A binder for this site on the Stage 0 sporulation protein A homolog from a Clostridiales bacterium faced two chemical demands. It had to cover exposed aliphatic and aromatic side chains, and also accommodate the arginines and lysines around them, whose charged tips need water or polar partners.

Target sequence: MKNKEIKVLIISDRLMDKARALAEFLSSIESFKVAGIASDGKQVMEFASNSDFDYLIIAGYLKNETNYRVIEDLRKRHKRFITVQWAMVDSLINIFCSRYKIPLKFERTLPMELFVDFLRAHRNDPLLQ

Starting minibinder, 63 residues: PLDLWSTLTAEQRKKAAAYLQPMATVDPDGPDEDRALEAVMKKVRPVVGDDAARWIENQFRGA

Computed backbone of the complex, before any changes:
Amino acid sequence: MKNKEIKVLIISDRLMDKARALAEFLSSIESFKVAGIASDGKQVMEFASNSDFDYLIIAGYLKNETNYRVIEDLRKRHKRFITVQWAMVDSLINIFCSRYKIPLKFERTLPMELFVDFLRAHRNDPLLQ
Amino acid sequence: PLDLWSTLTAEQRKKAAAYLQPMATVDPDGPDEDRALEAVMKKVRPVVGDDAARWIENQFRGA
Repeated sequence: MKNKEIKVLIISDRLMDKARALAEFLSSIESFKVAGIASDGKQVMEFASNSDFDYLIIAGYLKNETNYRVIEDLRKRHKRFITVQWAMVDSLINIFCSRYKIPLKFERTLPMELFVDFLRAHRNDPLLQ
Repeated sequence: PLDLWSTLTAEQRKKAAAYLQPMATVDPDGPDEDRALEAVMKKVRPVVGDDAARWIENQFRGA
């Protein structure tokens, strides 16, 4: 049976080398499609205008204070997606996730295979969008 | 500017995060945002120093 494709968009500005490694890993898996890697909210909006995605993956902290607000901007455009904070999970990350209503966090030092399992497990949860 | 949070010690991050907890539930677009941010940053600045405090504050500020 063919699995439904999982489309992701990655945003990163300070963890670009690891974001690229994640994108390469996900792209190697048939059931995953990476729309791109955005370095700021403007690029996220450009990708969103050209493609749909199931997940927005935030790799690390974003250096520009407006980049977390892109999530709300996309919601105002009625985009339906699940946001995941992929980072070394700490107290500041937890504060941002609560504040910007980011429903999922994943510790980036864990094997990427576990992150794939995590993304598959949450793909159809209606409460995460 | 660089990610100045990562330049802090574990103790500084722990203390700063404790003081920042109210921001977890403050509406970013609400009427209490500026007051709440000012109050927490008054406590955070002595812990982390001026540069890191400015970086942290900018992460909560809107566009």

The nonpolar surface included the target's helical Leu92, Ile95 and Phe96 and its loop residue Tyr61, with Arg14, Arg69 and Arg99 among the charged groups. All structures and binding effects described here were computed, and only experiments could confirm them. Each variant changed three binder residues in the running best, initially the starting design.

The first variant combined Trp5Tyr, Met23Glu and Glu33Lys. Trp5, in the binder's opening loop, had rested on the target's Tyr61 and Leu92 and hydrogen-bonded to Asp90. Met23 in helix 1 had grazed Ile95 and Arg99, and Glu33 in helix 2 had formed a salt bridge with Arg99. Predicted affinity was far lower, and no reliable pose emerged. A smaller ring may have covered Leu92 less well, while lysine could have been repelled by Arg99.

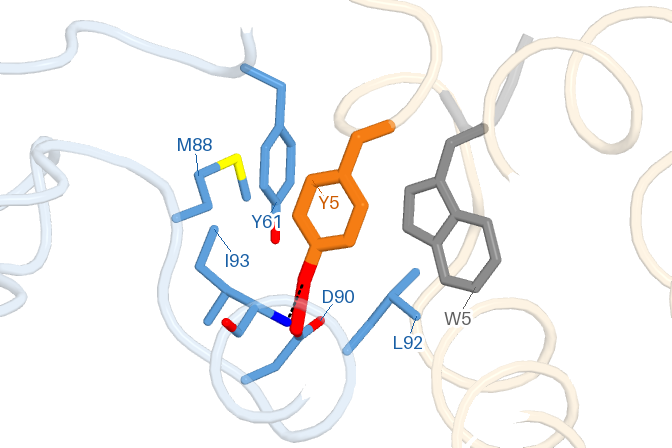
Trp5Tyr beside the target's Tyr61, Asp90 and Leu92, with the old side chain gray, the new one orange and target residues blue. Only one of the repeated predictions is pictured each time, with dashes for its possible hydrogen bonds; a bond that most other predictions lack is treated as absent in the text.

Asp3Leu, Gln21Leu and Phe60Ile came next. Asp3 had brushed the target's Arg14 and Tyr61, Gln21 in helix 1 had lain against Ile95, and Phe60 in helix 3 had spanned Ile95, Phe96 and Arg99. The variant scored far below the running best and could not be placed with confidence. Isoleucine kept position 60 nonpolar, but perhaps could not replace a flat ring that reached three side chains.

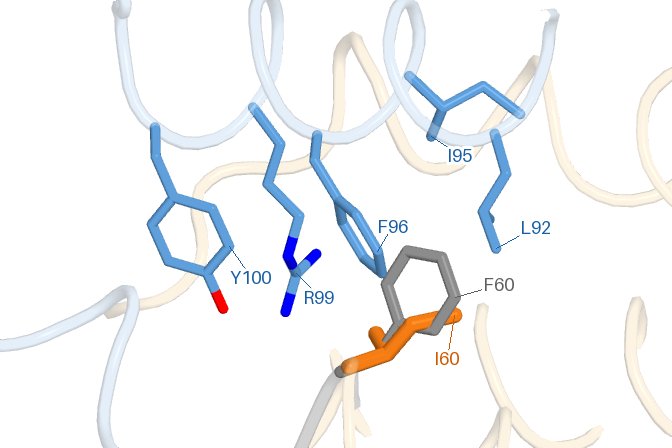
Phe60Ile near the target's Ile95, Phe96 and Arg99, overlaid on the earlier design's pose.

Another variant carried Leu2Asp, Lys15Glu and Gln59Met. Leu2 had leaned on the target's Arg14, Lys15 in helix 1 had no lasting contact, and Gln59 in helix 3 had met Phe96. Predicted affinity was higher, and this became the running best. Met59 touched both Tyr61 and Phe96, Asp2 made a backbone hydrogen bond to Arg14, and Glu15 stayed clear of the target. A flexible, nonpolar methionine plausibly suited the two aromatic rings, although the added negative charge may also have helped near a basic site.

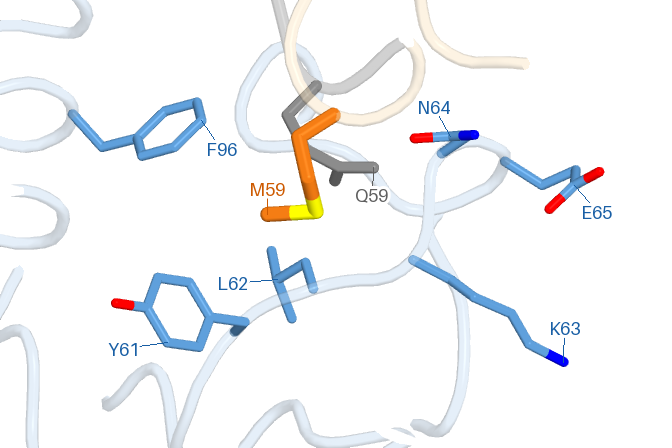
Gln59Met with the target's Tyr61, Lys63 and Phe96.

Asp3Val, Leu20Val and Ala63Tyr altered three light contacts: Asp3 with the target's Arg14 and Tyr61, Leu20 in helix 1 with Leu92 and Ile95, and the terminal Ala63 with Asn64. The variant fell far below the running best, with no dependable pose. Such faint contacts did not explain the loss. Valine, which favors helices less than leucine does, may have unsettled the binder itself.

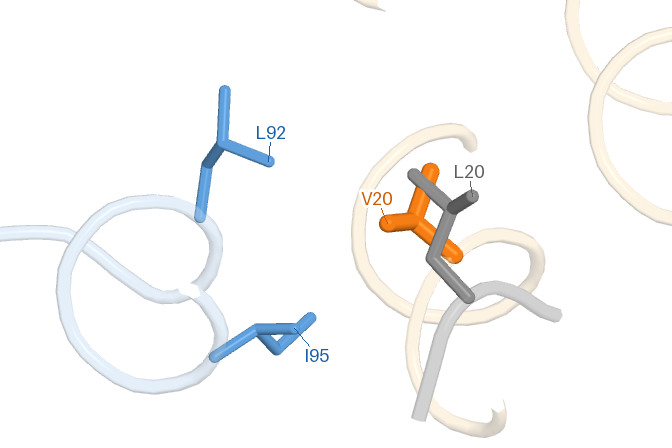
Leu20Val beside the target's Leu92 and Ile95.

Ala24Val was tried with Met59His and Phe60Val. Ala24, in helix 1, had touched the target's Ile95 and used its backbone to hydrogen-bond with Ser98 and Arg99, while Met59 and Phe60 had together covered Tyr61, Ile95, Phe96 and Arg99. Predicted affinity was much lower. Val24 touched Ile95 and Ser98 without those bonds, His59 only skimmed its neighbors, and Val60 traded its packing for backbone hydrogen bonds to Arg99 and Tyr100. The binder's Trp55 also left Arg14. The close nonpolar fit appeared to have loosened.

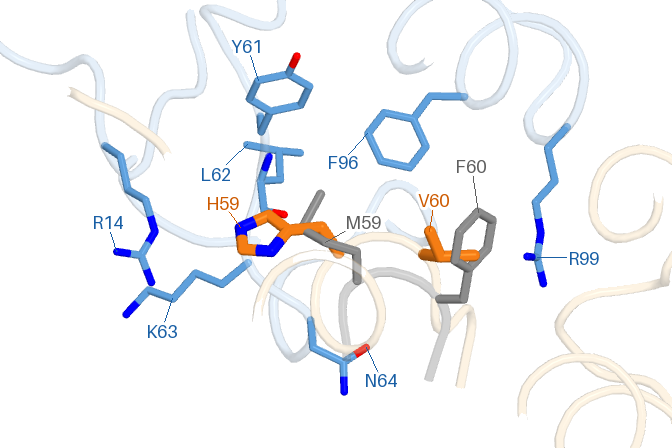
Met59His and Phe60Val among the target's Tyr61, Phe96 and Arg99.

Asp2Asn, Met59Ala and Phe60Pro replaced the residue hydrogen-bonded to the target's Arg14 and the pair that shared Phe96. This variant scored far below the running best, and its placement was uncertain. Alanine and proline removed much of the nonpolar surface, and proline, lacking an amide hydrogen, probably disturbed the end of helix 3.

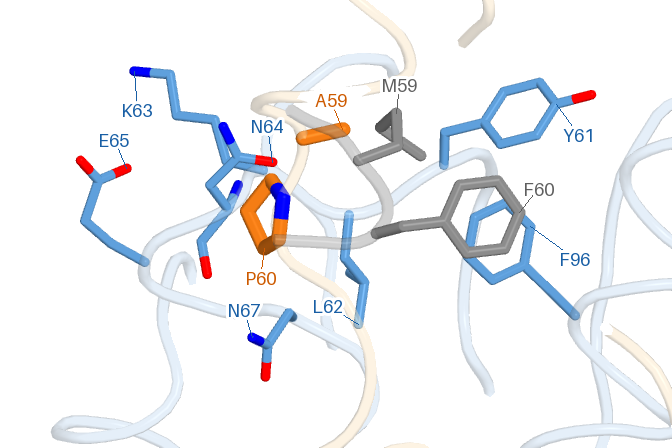
Met59Ala and Phe60Pro near the target's Tyr61 and Phe96, superimposed on the earlier design's pose.

In the next variant, Asp3Val accompanied Ala24Thr and Pro28Asp. Asp3 had lightly touched the target's Arg14 and Tyr61, Ala24 had nestled against Ile95, Ser98 and Arg99, and Pro28, in the loop after helix 1, had rested on Arg99 and Tyr100. Predicted affinity was far lower, with no credible pose. Branched threonine may have crowded the backbone's close approach, and aspartate offered neither proline's rigidity nor its nonpolar ring.

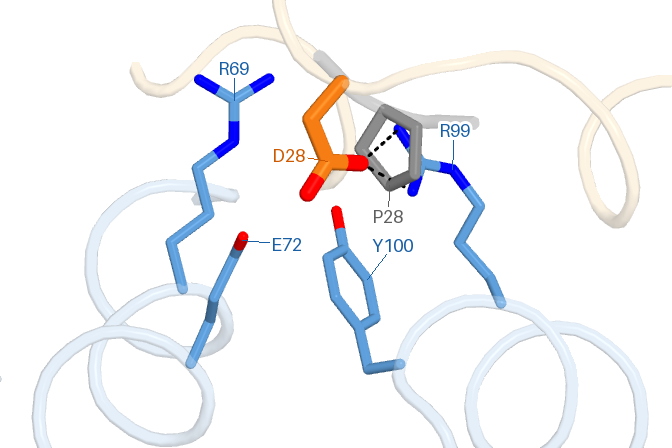
Pro28Asp with the target's Arg69, Arg99 and Tyr100.

Met23Ile, Met59Leu and Phe60Asn followed. Met23 had made a backbone hydrogen bond to the target's Arg99, Met59 had bridged Tyr61 and Phe96, and Phe60 had covered Ile95, Phe96 and Arg99. The variant scored below the running best, though less severely than the earlier losses. Ile23 kept the bond and added packing on Ile95. Leu59 held both aromatic contacts and gained a backbone bond to Glu65. Asn60 touched Phe96 and hydrogen-bonded to Arg99 but missed Ile95, and the binder's Trp55 lost Arg14. The new contacts may have offset only part of the cost of removing the phenyl ring.

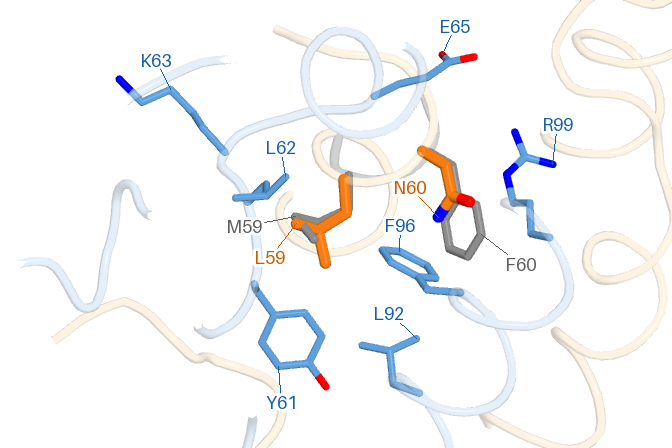
Met59Leu and Phe60Asn beside the target's Tyr61, Glu65, Phe96 and Arg99.

Met59Leu was also combined with Trp5Lys and Asp29Glu. Met59 had lain on the target's Tyr61 and Phe96, Trp5 had engaged Asp90 and Leu92, and the loop residue Asp29 had formed a salt bridge with Arg69. Predicted affinity was much lower. Leu59 and Glu29 preserved their predecessors' contacts, whereas Lys5 merely rested against Asp90. Suspicion therefore fell on the loss of the indole, which could both cover a leucine and donate a hydrogen bond.

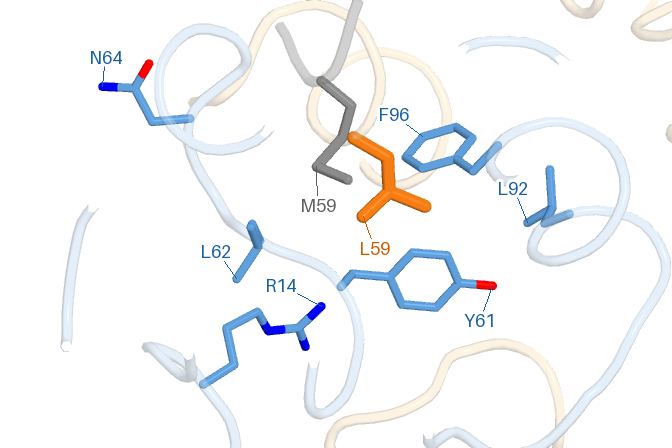
Met59Leu with the target's Tyr61, Leu92 and Phe96.

Leu20Ile, Ala24Pro and Pro28Lys ran along helix 1 and the following loop. Leu20 had grazed the target's Leu92 and Ile95, Ala24 had bonded to Ser98 and Arg99, and Pro28 had met Arg99 and Tyr100. The result scored far below the running best and lacked a trustworthy pose. Proline could have distorted the hydrogen-bonding backbone, while lysine would have brought positive charge toward two arginines.

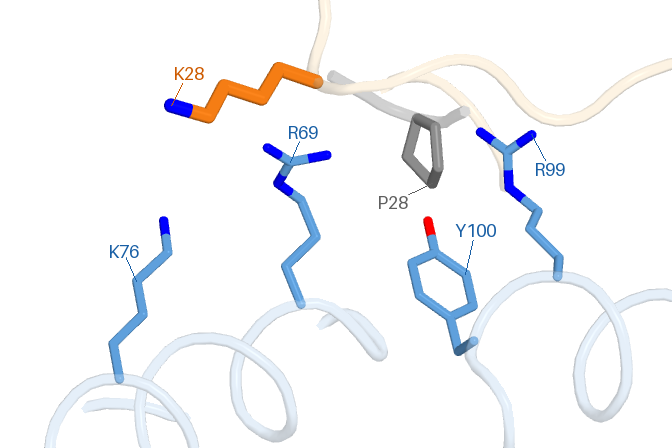
Pro28Lys near the target's Arg69, Arg99 and Tyr100, laid over the earlier design's pose.

Leu20Lys, Glu33Asp and Phe60Asp placed charged residues where Leu20 had brushed the target's Leu92 and Ile95, Glu33 had paired with Arg99, and Phe60 had covered Ile95, Phe96 and Arg99. Predicted affinity was far lower, and the binder found no convincing position. Burying charges at positions 20 and 60 against nonpolar side chains was probably costly.

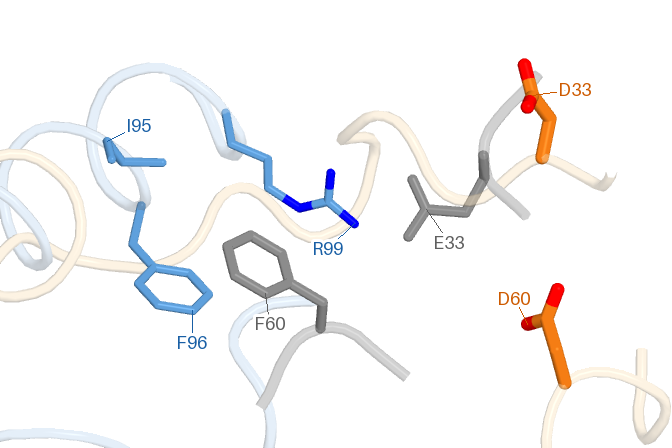
Phe60Asp and Glu33Asp by the target's Ile95, Phe96 and Arg99, overlaid on the earlier design's pose.

Met23Phe, Val26Ala and Asp29Glu were tried together. Met23 had hydrogen-bonded through its backbone to the target's Arg99, the loop residue Val26 had just reached that arginine, and Asp29 had paired with Arg69. The variant scored far below the running best. Phe23 lay on Arg99 without the bond, and neither Ala26 nor Glu29 held a contact. Elsewhere in the binder, Gln21 lost Ile95, Pro28 lost Arg99 and Trp55 lost Arg14. Glu29 had kept its salt bridge in an earlier variant, so the bulky ring or the trimmed valine more likely shifted this segment.

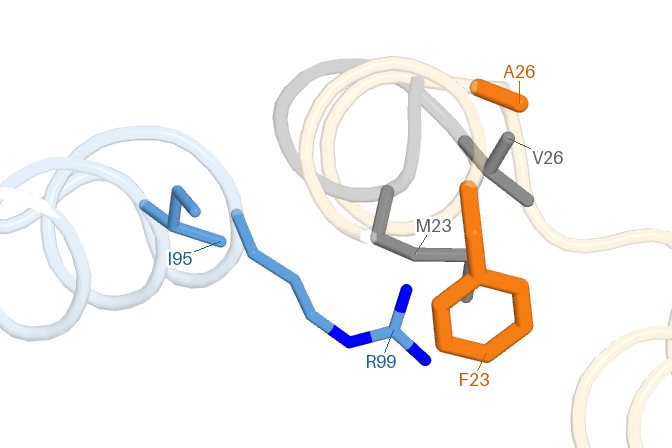
Met23Phe and Val26Ala beside the target's Ile95 and Arg99.

The next changes were Pro1Ser, Asp3Asn and Arg54Asp. Neither Pro1 nor Arg54, in helix 3, had a persistent contact, and Asp3 had only skimmed the target's Arg14 and Tyr61. Predicted affinity was higher, so all three were carried into a new running best. Asn3 settled against Tyr61, Ser1 and Asp54 remained out of contact, and the binder's Trp55 no longer lay on Arg14. A neutral amide may have been easier than a carboxylate to place against the ring, but the contributions could not be separated.

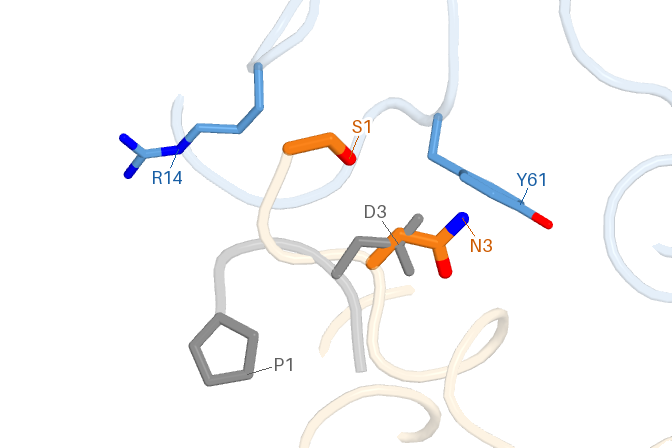
Asp3Asn and Pro1Ser with the target's Arg14 and Tyr61.

Asp29Gln, Met59Ile and Phe60Glu were made in this background. Asp29 now only brushed the target's Arg69 and Lys76, Met59 touched Tyr61, Lys63 and Phe96, and Phe60 still spanned Ile95, Phe96 and Arg99. The variant scored far below the running best. Gln29 hydrogen-bonded to Arg69, Ile59 kept the same partners, and Glu60 formed a salt bridge with Arg99, which the binder's Met23 also packed against. However, position 60 left Ile95 and Phe96, Gln21 left Ile95, and Ala24 lost its backbone bond to Arg99. An ion pair apparently could not replace the nonpolar cover.

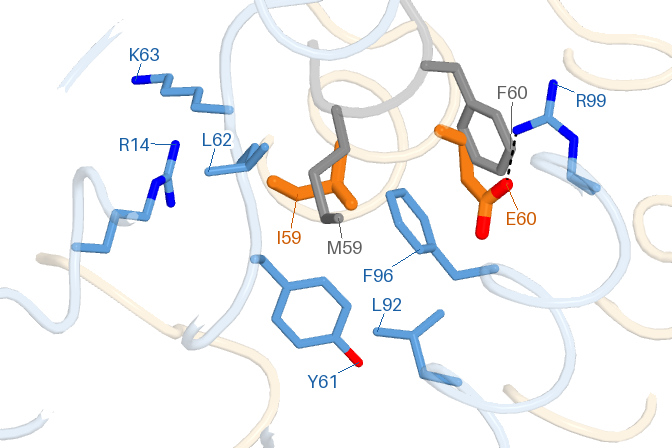
Met59Ile and Phe60Glu among the target's Tyr61, Lys63, Phe96 and Arg99.

Asp2Lys, Glu11Asp and Glu33Asn altered a faint contact with the target's Arg14, a helix 1 position with no steady partner, and the salt bridge to Arg99, respectively. Predicted affinity was essentially unchanged, and the running best was retained. Lys2 still grazed Arg14, Asp11 made no contact, and Asn33 hydrogen-bonded to Arg99. The binder's Val26 gained a backbone bond to Arg99 and Trp55 regained Arg14, while Asp29 came close to the like-charged Glu72. A neutral polar partner for Arg99 seemed sufficient in this setting.

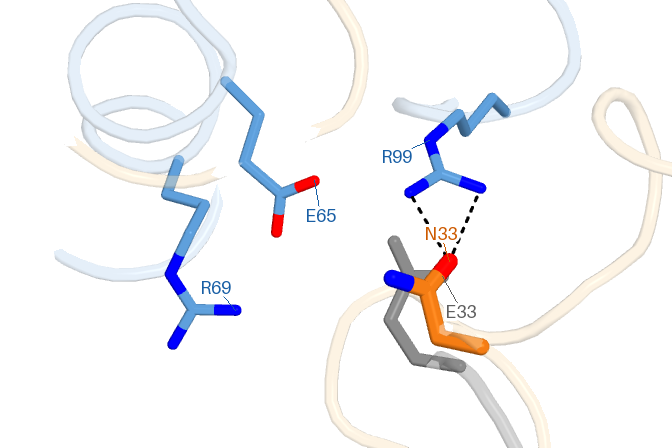
Glu33Asn beside the target's Glu65, Arg69 and Arg99.

Met23Val, Asp29Asn and Phe60Trp replaced a residue backbone-bonded to the target's Arg99, one lightly touching Arg69 and Lys76, and the ring over Ile95, Phe96 and Arg99. Predicted affinity was much lower, and no pose was well supported. The indole may have been too large for the space, though valine in helix 1 could also have contributed.

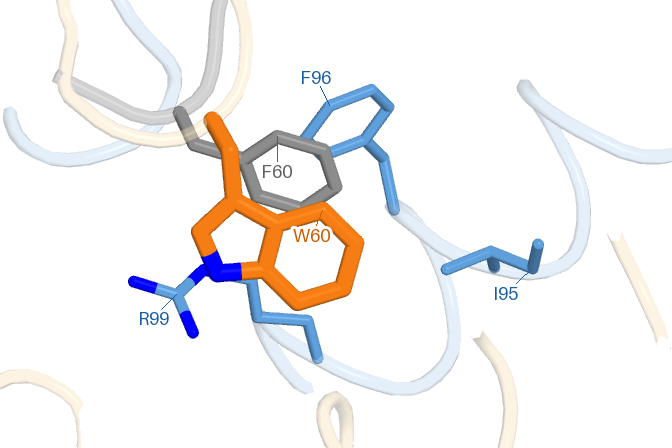
Phe60Trp with the target's Ile95, Phe96 and Arg99.

Pro28Tyr, Asp29Glu and Phe60Tyr formed another variant. Pro28 had rested on the target's Arg99 and Tyr100 with a backbone hydrogen bond to Arg69, Asp29 had grazed Arg69 and Lys76, and Phe60 had held its same three partners. It scored far below the running best, without a reliable pose. Losing proline may have loosened the loop, and a hydroxyl at position 60 may have lacked room or a partner.

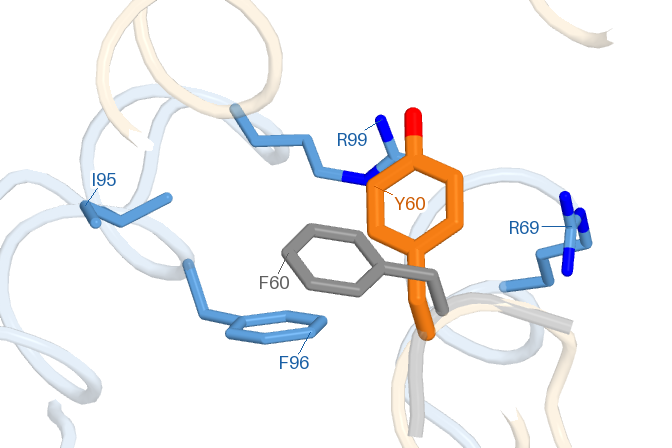
Phe60Tyr near the target's Ile95, Phe96 and Arg99, superimposed on the earlier design's pose.

The best design overall thus carried Leu2Asp, Lys15Glu and Gln59Met together with Pro1Ser, Asp3Asn and Arg54Asp. Its predicted affinity was higher than that of the starting design, and its interface was modelled with confidence.

Final sequence: SDNLWSTLTAEQRKEAAAYLQPMATVDPDGPDEDRALEAVMKKVRPVVGDDAADWIENMFRGA

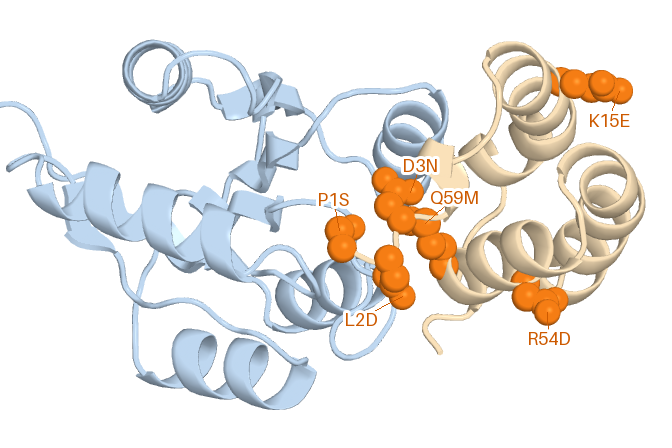
The final complex, with the target pale blue, the binder pale orange and side chains that differ from the start as orange spheres.

The predictions favored a binder that gave the target's nonpolar patch a closely fitted cover, although no change was tested alone. Phe60 lay across the target's Ile95, Phe96 and Arg99, and every variant replacing it, even with another aromatic residue, had lower predicted affinity. Flexible, nonpolar Met59 reached Tyr61, Lys63 and Phe96. The broad rings of Trp5 and Trp55 covered Leu92, while neutral Asn3 met Tyr61 and Gln21 met Ile95.

Around the target's Arg99, the models favored backbone hydrogen bonds from Met23 and a small Ala24, a rigid Pro28, and a hydrogen-bond acceptor at position 33, either glutamate or asparagine. They argued against charged replacements on the nonpolar patch, lysine near the target's arginines, branching or proline at position 24, and giving up a well-seated ring to gain a salt bridge.